# Side-chain replacements in a minibinder against a Rho termination factor domain protein

## Sequences and site

Target, the Rho termination factor N-terminal domain-containing protein of *Holothuria leucospilota*: MPFNLDKFVASPSVEELDSLKKSEIVKVAKHYGIEFQPLMRKDEIKRYVLEYLVDESILPSTVLETAITVPTDNTFELKRLEMEMNKEIRLKEMEREREKEKEEREMQMQKEKEEREMQMQKGKRGKRNANAKGKRGKRT

Starting minibinder, 68 residues: SEFYPYMYRRLPEDPELMMIAYRVMMEMLERGEEEEGDEGETDDEEEERVMRRAFRRAQRELERRRRQ

Folding the sequences together gives this model.
């Protein structure tokens, strides 16, 4: 059956964590807000999860003594890739904000156009009705 | 530990390929990483299988982009 994140969170255990596939460990890490790179090894992401659980006093620190140490010889390249991805995310956010600003400007311009048209309509009516007719704003 | 996953031994130096591989891996993980692993597969075997697949897909995608 599918991994049950709520059950894991309610009662975290090293045994269950050791049984998980990489995608499931990623779900756990995302739940706790733990930063990781998808190209990291499964055991490196698992270690980050264990460290978090120890820091929160949910698991004893002895679980870290048995964890496999992950080689760090590619850390520079992983950090560089993280920076490039973060840059891409920021660029997409800026593009989305620019599109929102464009849409807002278009909506504002449409409102102003409608207001000018309504005022020109009132002006024409006032000119025609200057003699004594009751005023009635009728068209939008 | 004598085993070095493909990613940790030698990363490809093509930044465009690495960015695509990053995205492919995220998508595979969100879909459950095509959980086809054999019974009894070790964590290292799983990692090598998943990583190799991600880079193969990334390479195909890169080739597709460069043809267009």
């Amino acid at each position: 059956m599918p991994f049950n994140l709520d059950k894991f969170v309610a009662s975290p255990s090293v045994e269950e964590l050791d049984s998980l596939k990489k995608s499931e460990i990623v779900k756990v890490a995302k739940h706790y807000g733990i930063e990781f790179q998808p190209l990291m090894r499964k055991d490196e992401i698992k270690r980050y999860v264990l460290e978090y659980l120890v820091d929160e006093s949910i698991l004893p620190s002895t679980v870290l003594e048995t964890a496999i140490t992950v080689p760090t010889d590619n850390t520079f390249e992983l950090k560089r890739l993280e920076m490039e991805m973060n840059k891409e995310i920021r660029l997409k956010e800026m593009e989305r904000e620019r599109e929102k600003e464009k849409e807002e400007r278009e909506m504002q311009m449409q409102k102003e156009k409608e207001e000018r048209e309504m005022q020109m309509q009132k002006g024409k009516r006032g000119k025609r009705n200057a003699n004594a007719k009751g005023k009635r704003g009728k068209r939008t | 530990s004598e085993f070095y996953p493909y990613m940790y031994r030698r990363l490809p130096e093509d930044p465009e390929l690495m960015m695509i591989a990053y995205r492919v891996m995220m998508e595979m993980l969100e879909r459950g990483e095509e959980e086809e692993g054999d019974e009894g597969e070790t964590d290292d075997e799983e990692e090598e299988r998943v990583m190799r697949r991600a880079f193969r897909r990334a390479q195909r995608e890169l080739e597709r982009r460069r043809r267009q």

The site combines basic target residues (K21, K22, K30, R41, K42 and K46) with a nonpolar loop patch at P38 and L39. Target S23 and Q37 offer hydrogen bonds, and a helix carrying L81 and M85 lies alongside. In the starting design, binder helix 1 covers the nonpolar patch, while the following loop and the start of helix 2 present acidic side chains to the basic residues.

All structures and changes in binding are computed predictions, with none confirmed by measurement. Each round makes one or two replacements in the parent, the best design so far, and is judged against it.

## Around target K22, L39 and K42

Round 1 tests D43Y, which is dropped because it is predicted to bind the target worse. In the parent, binder D43 rests against target K42 and forms salt bridges with K42 and K46. The variant has no reliable pose, but tyrosine is neutral and much larger, so lost charge pairing is a plausible cause.

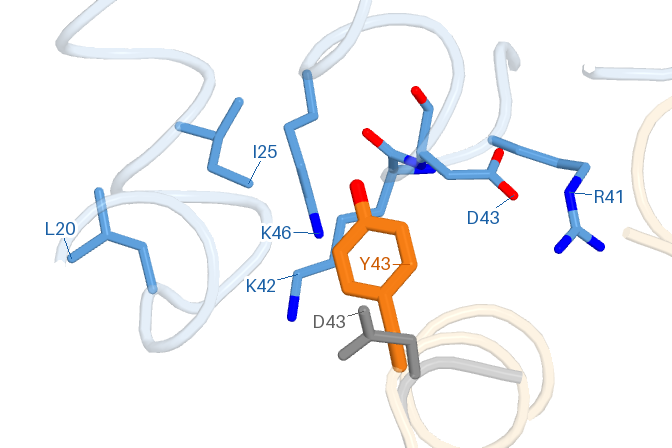
D43Y overlaid on the parent's pose near target R41, K42 and K46, with the old side chain gray, the new one orange and target residues blue. Dashes in these pictures mark polar contacts in a single prediction; a bond that most other predictions lack is treated as absent in the text.

For the E33S variant in round 2, predicted binding deteriorates. Binder E33 is a loop residue with no persistent target contact, and the variant cannot be placed with confidence. The contacts do not explain this loss.

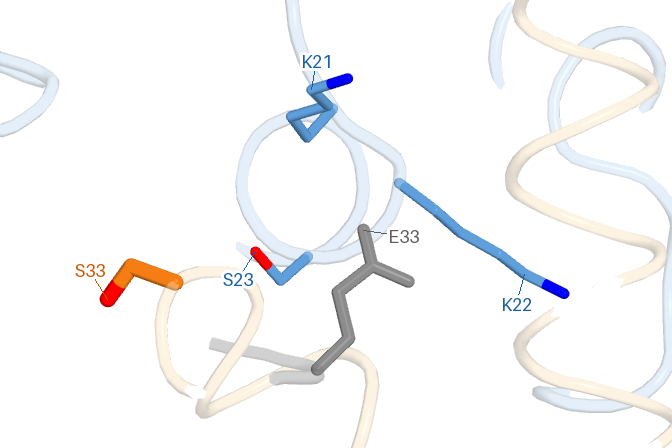
E33S overlaid on the parent's pose, with target K21, K22 and S23.

Round 3 combines Y8M and L29H, and all told the variant is expected to bind more weakly. Binder Y8, in a loop, has no regular partner, whereas L29 in helix 1 lies against target K22, S23 and P38. A polar histidine ring may suit that surface less well than leucine, although the variant's pose is uncertain and neither replacement is tested alone.

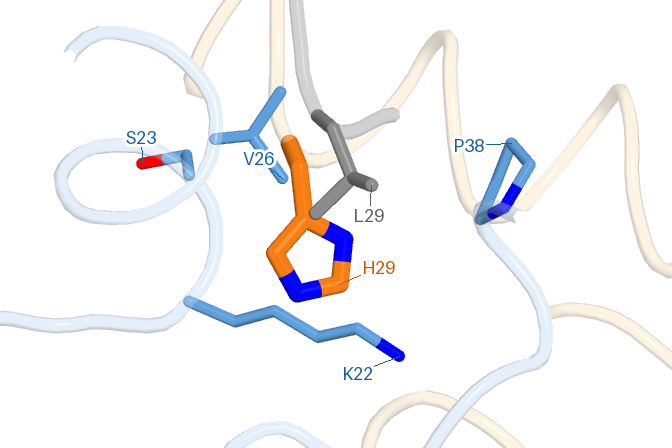
L29H overlaid on the parent's pose, with target K22, S23, V26 and P38.

The M7F variant of round 4 brings no predicted gain or loss, so the parent stays. Binder loop residue M7 touches target L39, while phenylalanine finds no lasting contact. The pose shifts, and binder M19 also leaves target M85. Both nonpolar contacts appear dispensable here.

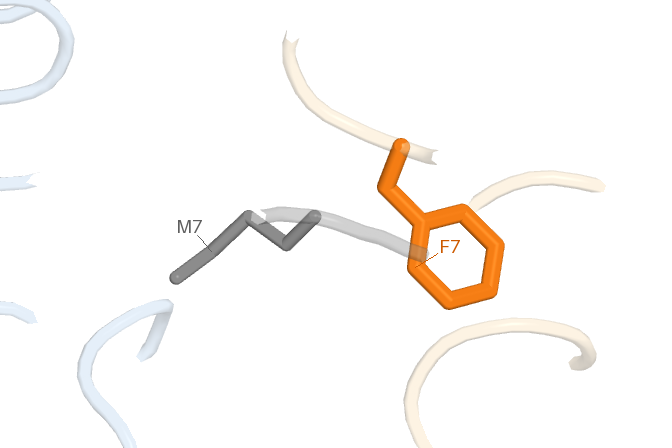
M7F with the parent overlaid on the new pose and no target residue near enough to draw.

For the E46R variant in round 5, modelled binding deteriorates. Binder E46 in helix 2 lies against target K21, accepts a hydrogen bond from the K22 backbone and pairs with K42. Arginine reverses the charge beside these lysines, which probably removes an attraction that this particular parent relies on. No dependable pose emerges for the variant.

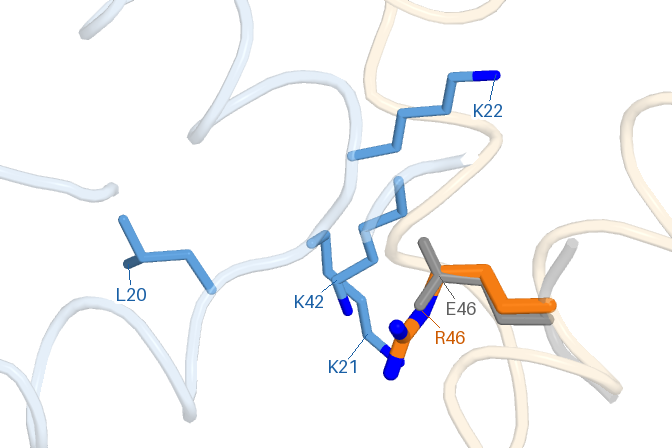
E46R overlaid on the parent's pose, with target K21, K22 and K42.

Round 6 pairs Y8K with M51G, and overall the variant is predicted to bind more weakly. Binder Y8 has no consistent contact, but M51 in helix 2 meets target L39. Glycine removes that side chain and tends to destabilize helices, while lysine adds positive charge to a binder facing a basic site. Either could contribute, and the variant's placement is unresolved.

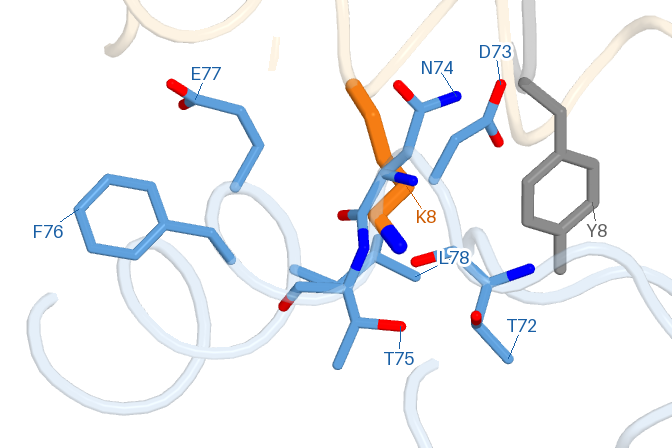
Y8K overlaid on the parent's pose, with target residues T72 to L78.

## Binder helix 2 beside target R41 and K42

Round 7 tests E47D, which is kept because it is predicted to bind the target better. Binder E47 lies against target K22 and R41, forming a salt bridge with K22 and a hydrogen bond to the K42 backbone. Aspartate preserves both polar interactions and sits against R41 and K42. As the pose shifts, binder L29 leaves target P38, and binder E35 leaves target K21 and S23. Holding the same charge on a shorter side chain may seat helix 2 more favorably.

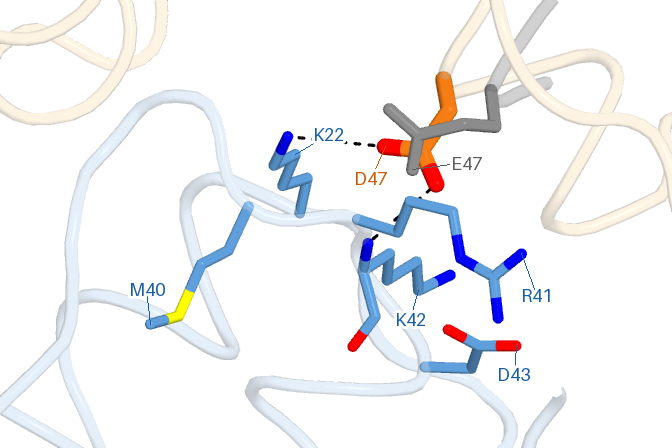
E47D with target K22, R41 and K42.

For the Y8D and E46W variant in round 8, predicted binding deteriorates sharply. In the new parent, binder Y8 touches target L39 and L78, while binder E46 bonds to the target K22 backbone and pairs with K42. The replacements put a charge at a nonpolar contact and a bulky ring at a charged one. The variant lacks a trustworthy pose, and the two effects cannot be separated.

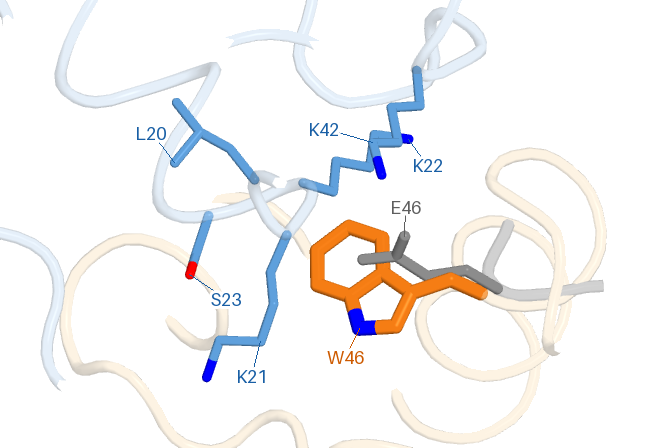
E46W overlaid on the parent's pose, with target K21, K22, S23 and K42.

All told, the D47W variant of round 9 is expected to bind far more weakly. Tryptophan cannot reproduce the salt bridge from binder D47 to target K22, and it lacks the oxygen that accepts a hydrogen bond from the K42 backbone. Its bulk may add to the problem, though no reliable pose is available to show this.

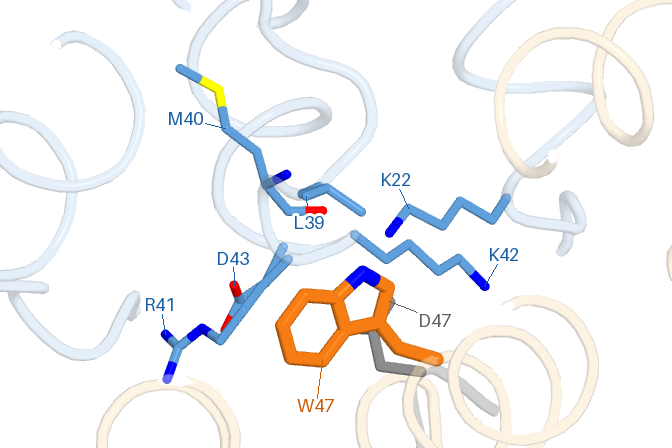
D47W overlaid on the parent's pose, with target K22, L39, R41 and K42.

Round 10 tests D47T, which is dropped as a far worse binder in the prediction. Threonine is small and polar, yet this variant also cannot be placed reliably. Since both a small and a large neutral residue fare badly, the carboxylate is probably what matters beside target K22, R41 and K42.

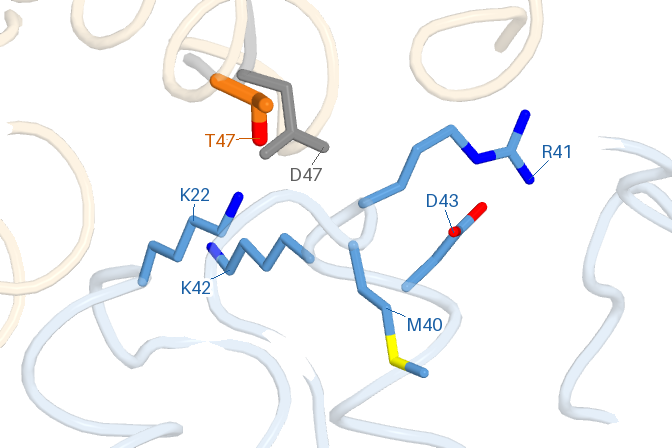
D47T overlaid on the parent's pose, with target K22, R41 and K42.

## Binder helix 1 beside target K30, P38 and L39

For the Y22Q variant in round 11, predicted binding improves, and the replacement joins E47D in the parent. Binder Y22 by now touches only target P38, whereas glutamine contacts both P38 and L39 in a shifted pose. A slimmer, more flexible side chain may follow this target loop better than the aromatic ring does.

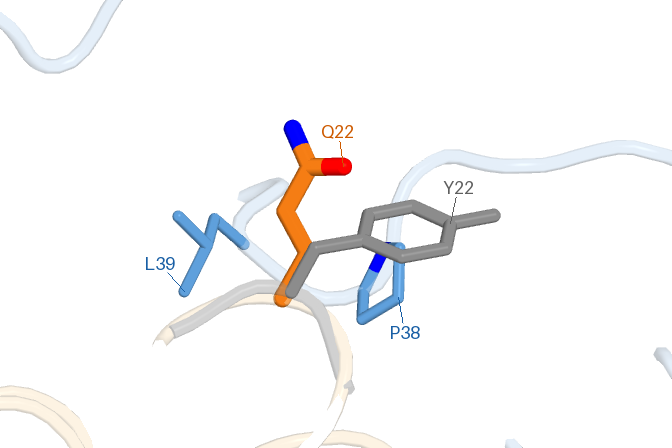
Y22Q with target P38 and L39, the parent overlaid on the new pose.

Round 12 combines E30D and E63Q, and on balance the variant is modelled to bind no differently. Binder D30 keeps the salt bridge to target K30 but loses the packing that glutamate provides, while binder M26 moves against that lysine. Binder position 63 in helix 2 has no stable contact in either form. The retained charge pair may explain the tolerance, and neither replacement is carried forward.

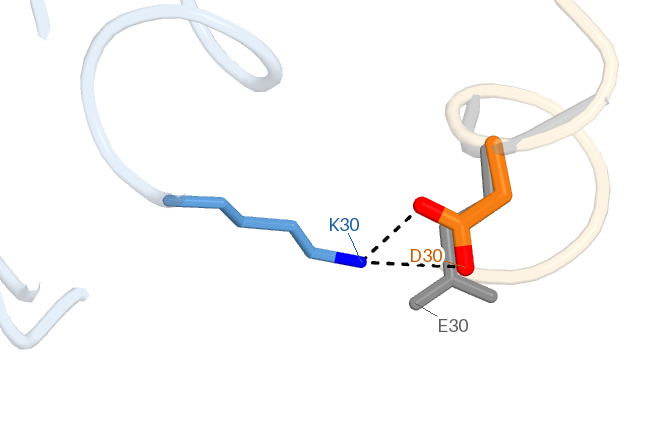
E30D with target K30, the parent overlaid on the new pose.

## Around target K21, K22 and S23

The E46D variant of round 13 shows no computed gain or loss and is set aside. The shorter side chain gives up binder E46's interactions with the target K22 backbone and K42. In the shifted pose, binder L29, E30 and D43 also lose contacts with target V26, K30 and K46, respectively. Gains elsewhere may compensate: binder Q22 hydrogen-bonds to target Q37 and the L39 backbone, and binder F55 reaches L39.

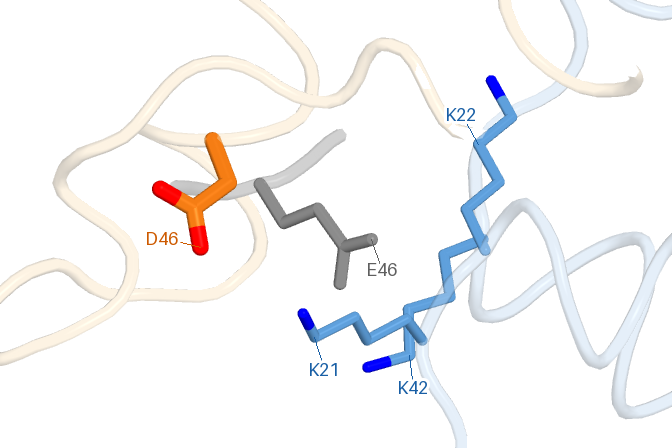
E46D with target K21, K22 and K42.

For the E34D and E35L variant in round 14, predicted binding improves greatly, and both loop replacements enter the parent. Binder E34 already hydrogen-bonds to the side chain and backbone of target S23. Aspartate keeps those bonds, rests against S23 and also engages the K22 backbone. Binder L35 lies against target K21, whereas E35 has no settled partner in the parent.

The pose shifts as well. Binder A21 meets target L39, and binder Q22 bonds to target Q37 and the L39 backbone. Binder L29 and E30 stop packing against target V26 and K30, and binder D47 loses its salt bridge to target K22. A short acid may draw the loop closer while leucine covers the lysine's hydrocarbon stem, but neither replacement can be credited alone.

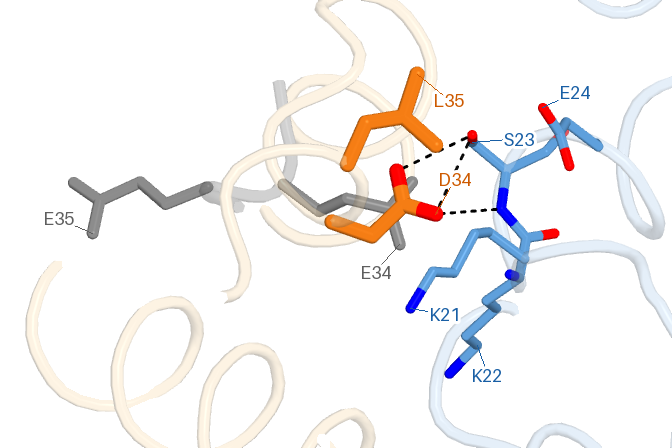
E34D and E35L with target K21, K22, S23 and E24.

Round 15 pairs L17D with E41D, and all told the variant is predicted to bind far more weakly. Binder L17 in helix 1 has no persistent contact, and loop residue E41 only grazes target K21. Neither aspartate engages the target, and the binder adopts a different pose. These sparse contacts do not account for so large a loss, though aspartate at position 17 could disturb the binder's own helix.

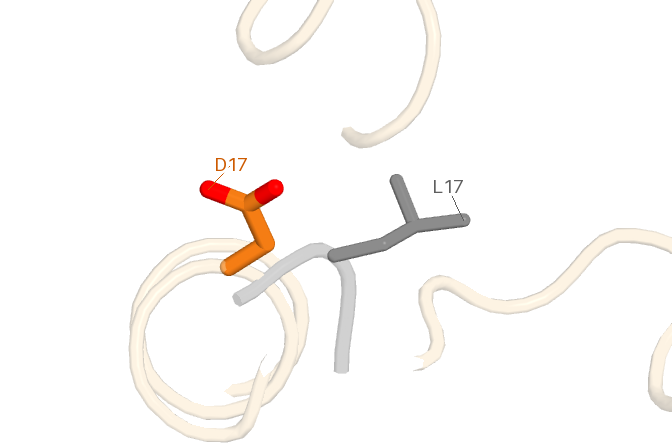
L17D with the parent overlaid on the new pose and no target residue close enough to show.

## The target helix around L81 and M85

The Y8W and L17W variant of round 16 yields no predicted gain or loss, leaving the parent in place. Neither original residue holds a target contact in this parent. Binder W8 brushes target Q37 and W17 rests on target M85, but the shift separates binder A21 from target L39 and binder M26 from target V26. The new packing may simply offset what is lost.

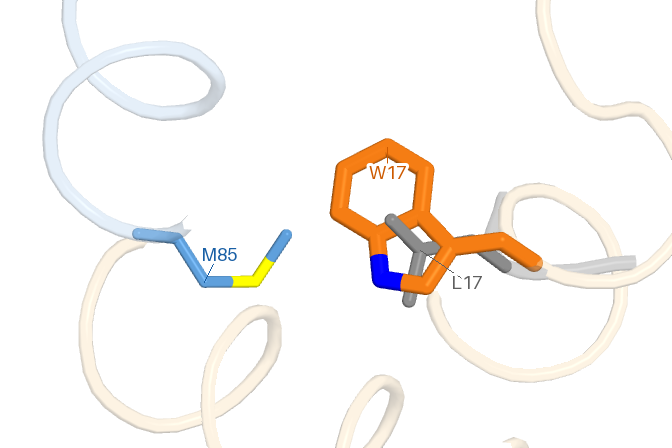
L17W with target M85.

For the R52Y and Q59I variant in round 17, modelled binding persists essentially unchanged, and the pair is not retained. In helix 2 of the parent, R52 has no regular partner and Q59 only skims target I89. Binder Y52 lies against target L81, E84 and M85 and hydrogen-bonds to E88, while binder I59 meets M85. The shifted pose also brings binder D44 near target E77, and repulsion between these acids may cancel any benefit.

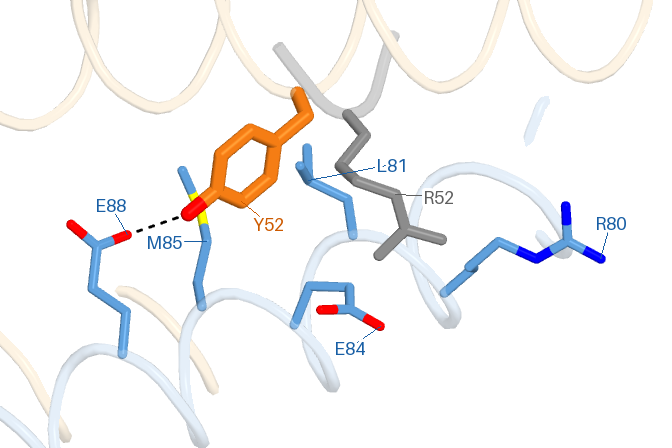
R52Y with target L81, E84, M85 and E88.

All told, the P12A variant of round 18 is expected to bind no differently, so the parent stands. Alanine in this binder loop reaches target L81, where proline makes no lasting contact. The pose shifts so that binder Y4 meets target R41 and binder Y8 engages target L78 and the L39 backbone. Binder M26 and F55 meanwhile leave target V26 and L39, suggesting another even exchange.

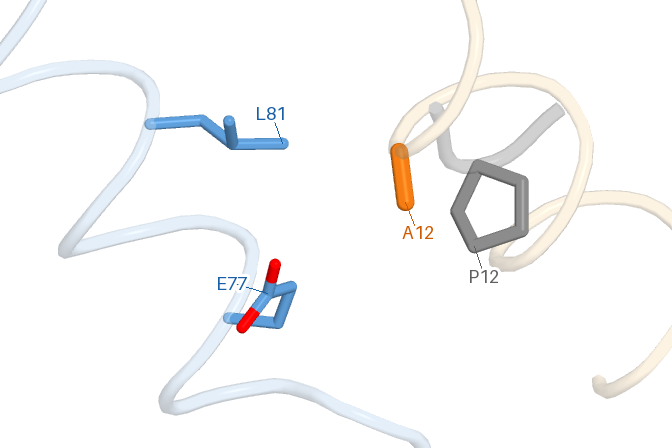
P12A with target E77 and L81, the parent overlaid on the new pose.

## Target K21 and L39

The A21M and E46R variant of round 19 gives no predicted gain or loss and is not carried forward. Binder M21 in helix 1 touches target L39, as alanine does. Binder R46 gives up glutamate's salt bridges to target K21 and K42 and its bond to the K22 backbone, lying against K21 despite their like charges. The pose is different. The contrast with round 5 could reflect A21M, the changed parent or this rearrangement.

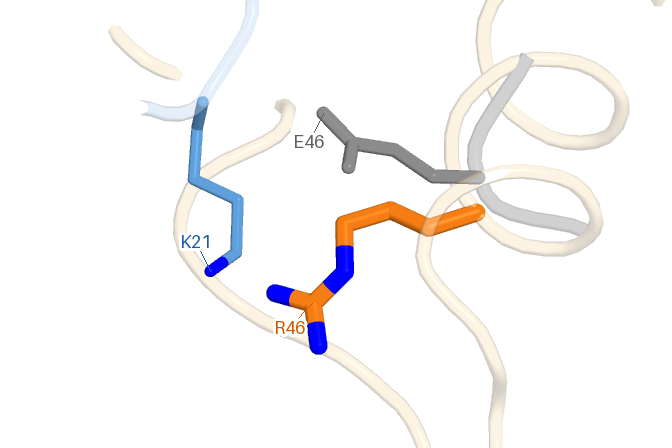
E46R with target K21, the parent overlaid on the new pose.

## The complete interface

The best design is the round 14 variant, which carries Y22Q, E34D, E35L and E47D. It is predicted to bind far better than the starting design, and its interface is modelled with confidence.

Final minibinder: SEFYPYMYRRLPEDPELMMIAQRVMMEMLERGEDLEGDEGETDDEEDERVMRRAFRRAQRELERRRRQ

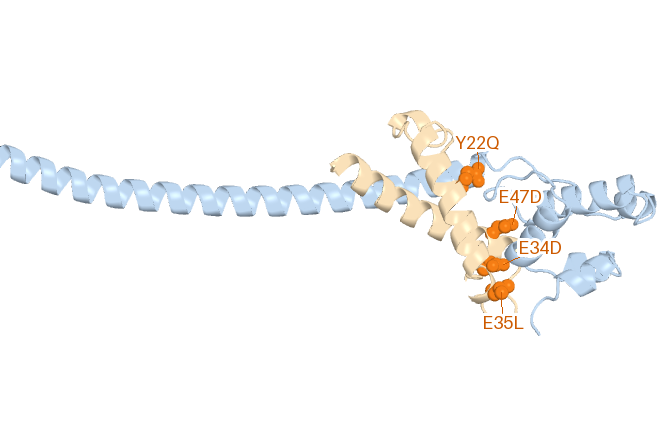
The final complex, with the target pale blue, the binder pale orange and side chains that differ from the start as orange spheres.

The predictions favor an acidic start to binder helix 2, where D43, D44, E46 and D47 meet target K21, R41 and K42. Position 47 shows the clearest preference: aspartate, which finally pairs with target R41 and bonds to the K42 backbone, outperforms glutamate and far outperforms threonine or tryptophan. Binder position 43 favors aspartate over tyrosine, while the need for an acid at position 46 depends on context.

In the binder loop, the predictions favor D34 and L35 together, a short hydrogen-bond acceptor at target K22 and S23 beside a nonpolar side chain on K21. Around target P38 and L39, they favor glutamine at binder position 22, surrounded by nonpolar A21, M25, M26 and F55. Binder L29 covers target K22 and S23, and either acid at binder position 30 can pair with target K30.

The changes to avoid are neutral replacements like those tried at binder positions 43 and 47, E33S, and the combinations containing L29H, M51G, E46W or L17D. Extra packing on the target helix around L81 and M85 brings no predicted advantage. The computed gains come with shorter or slimmer side chains at the basic patch and the neighboring P38–L39 loop.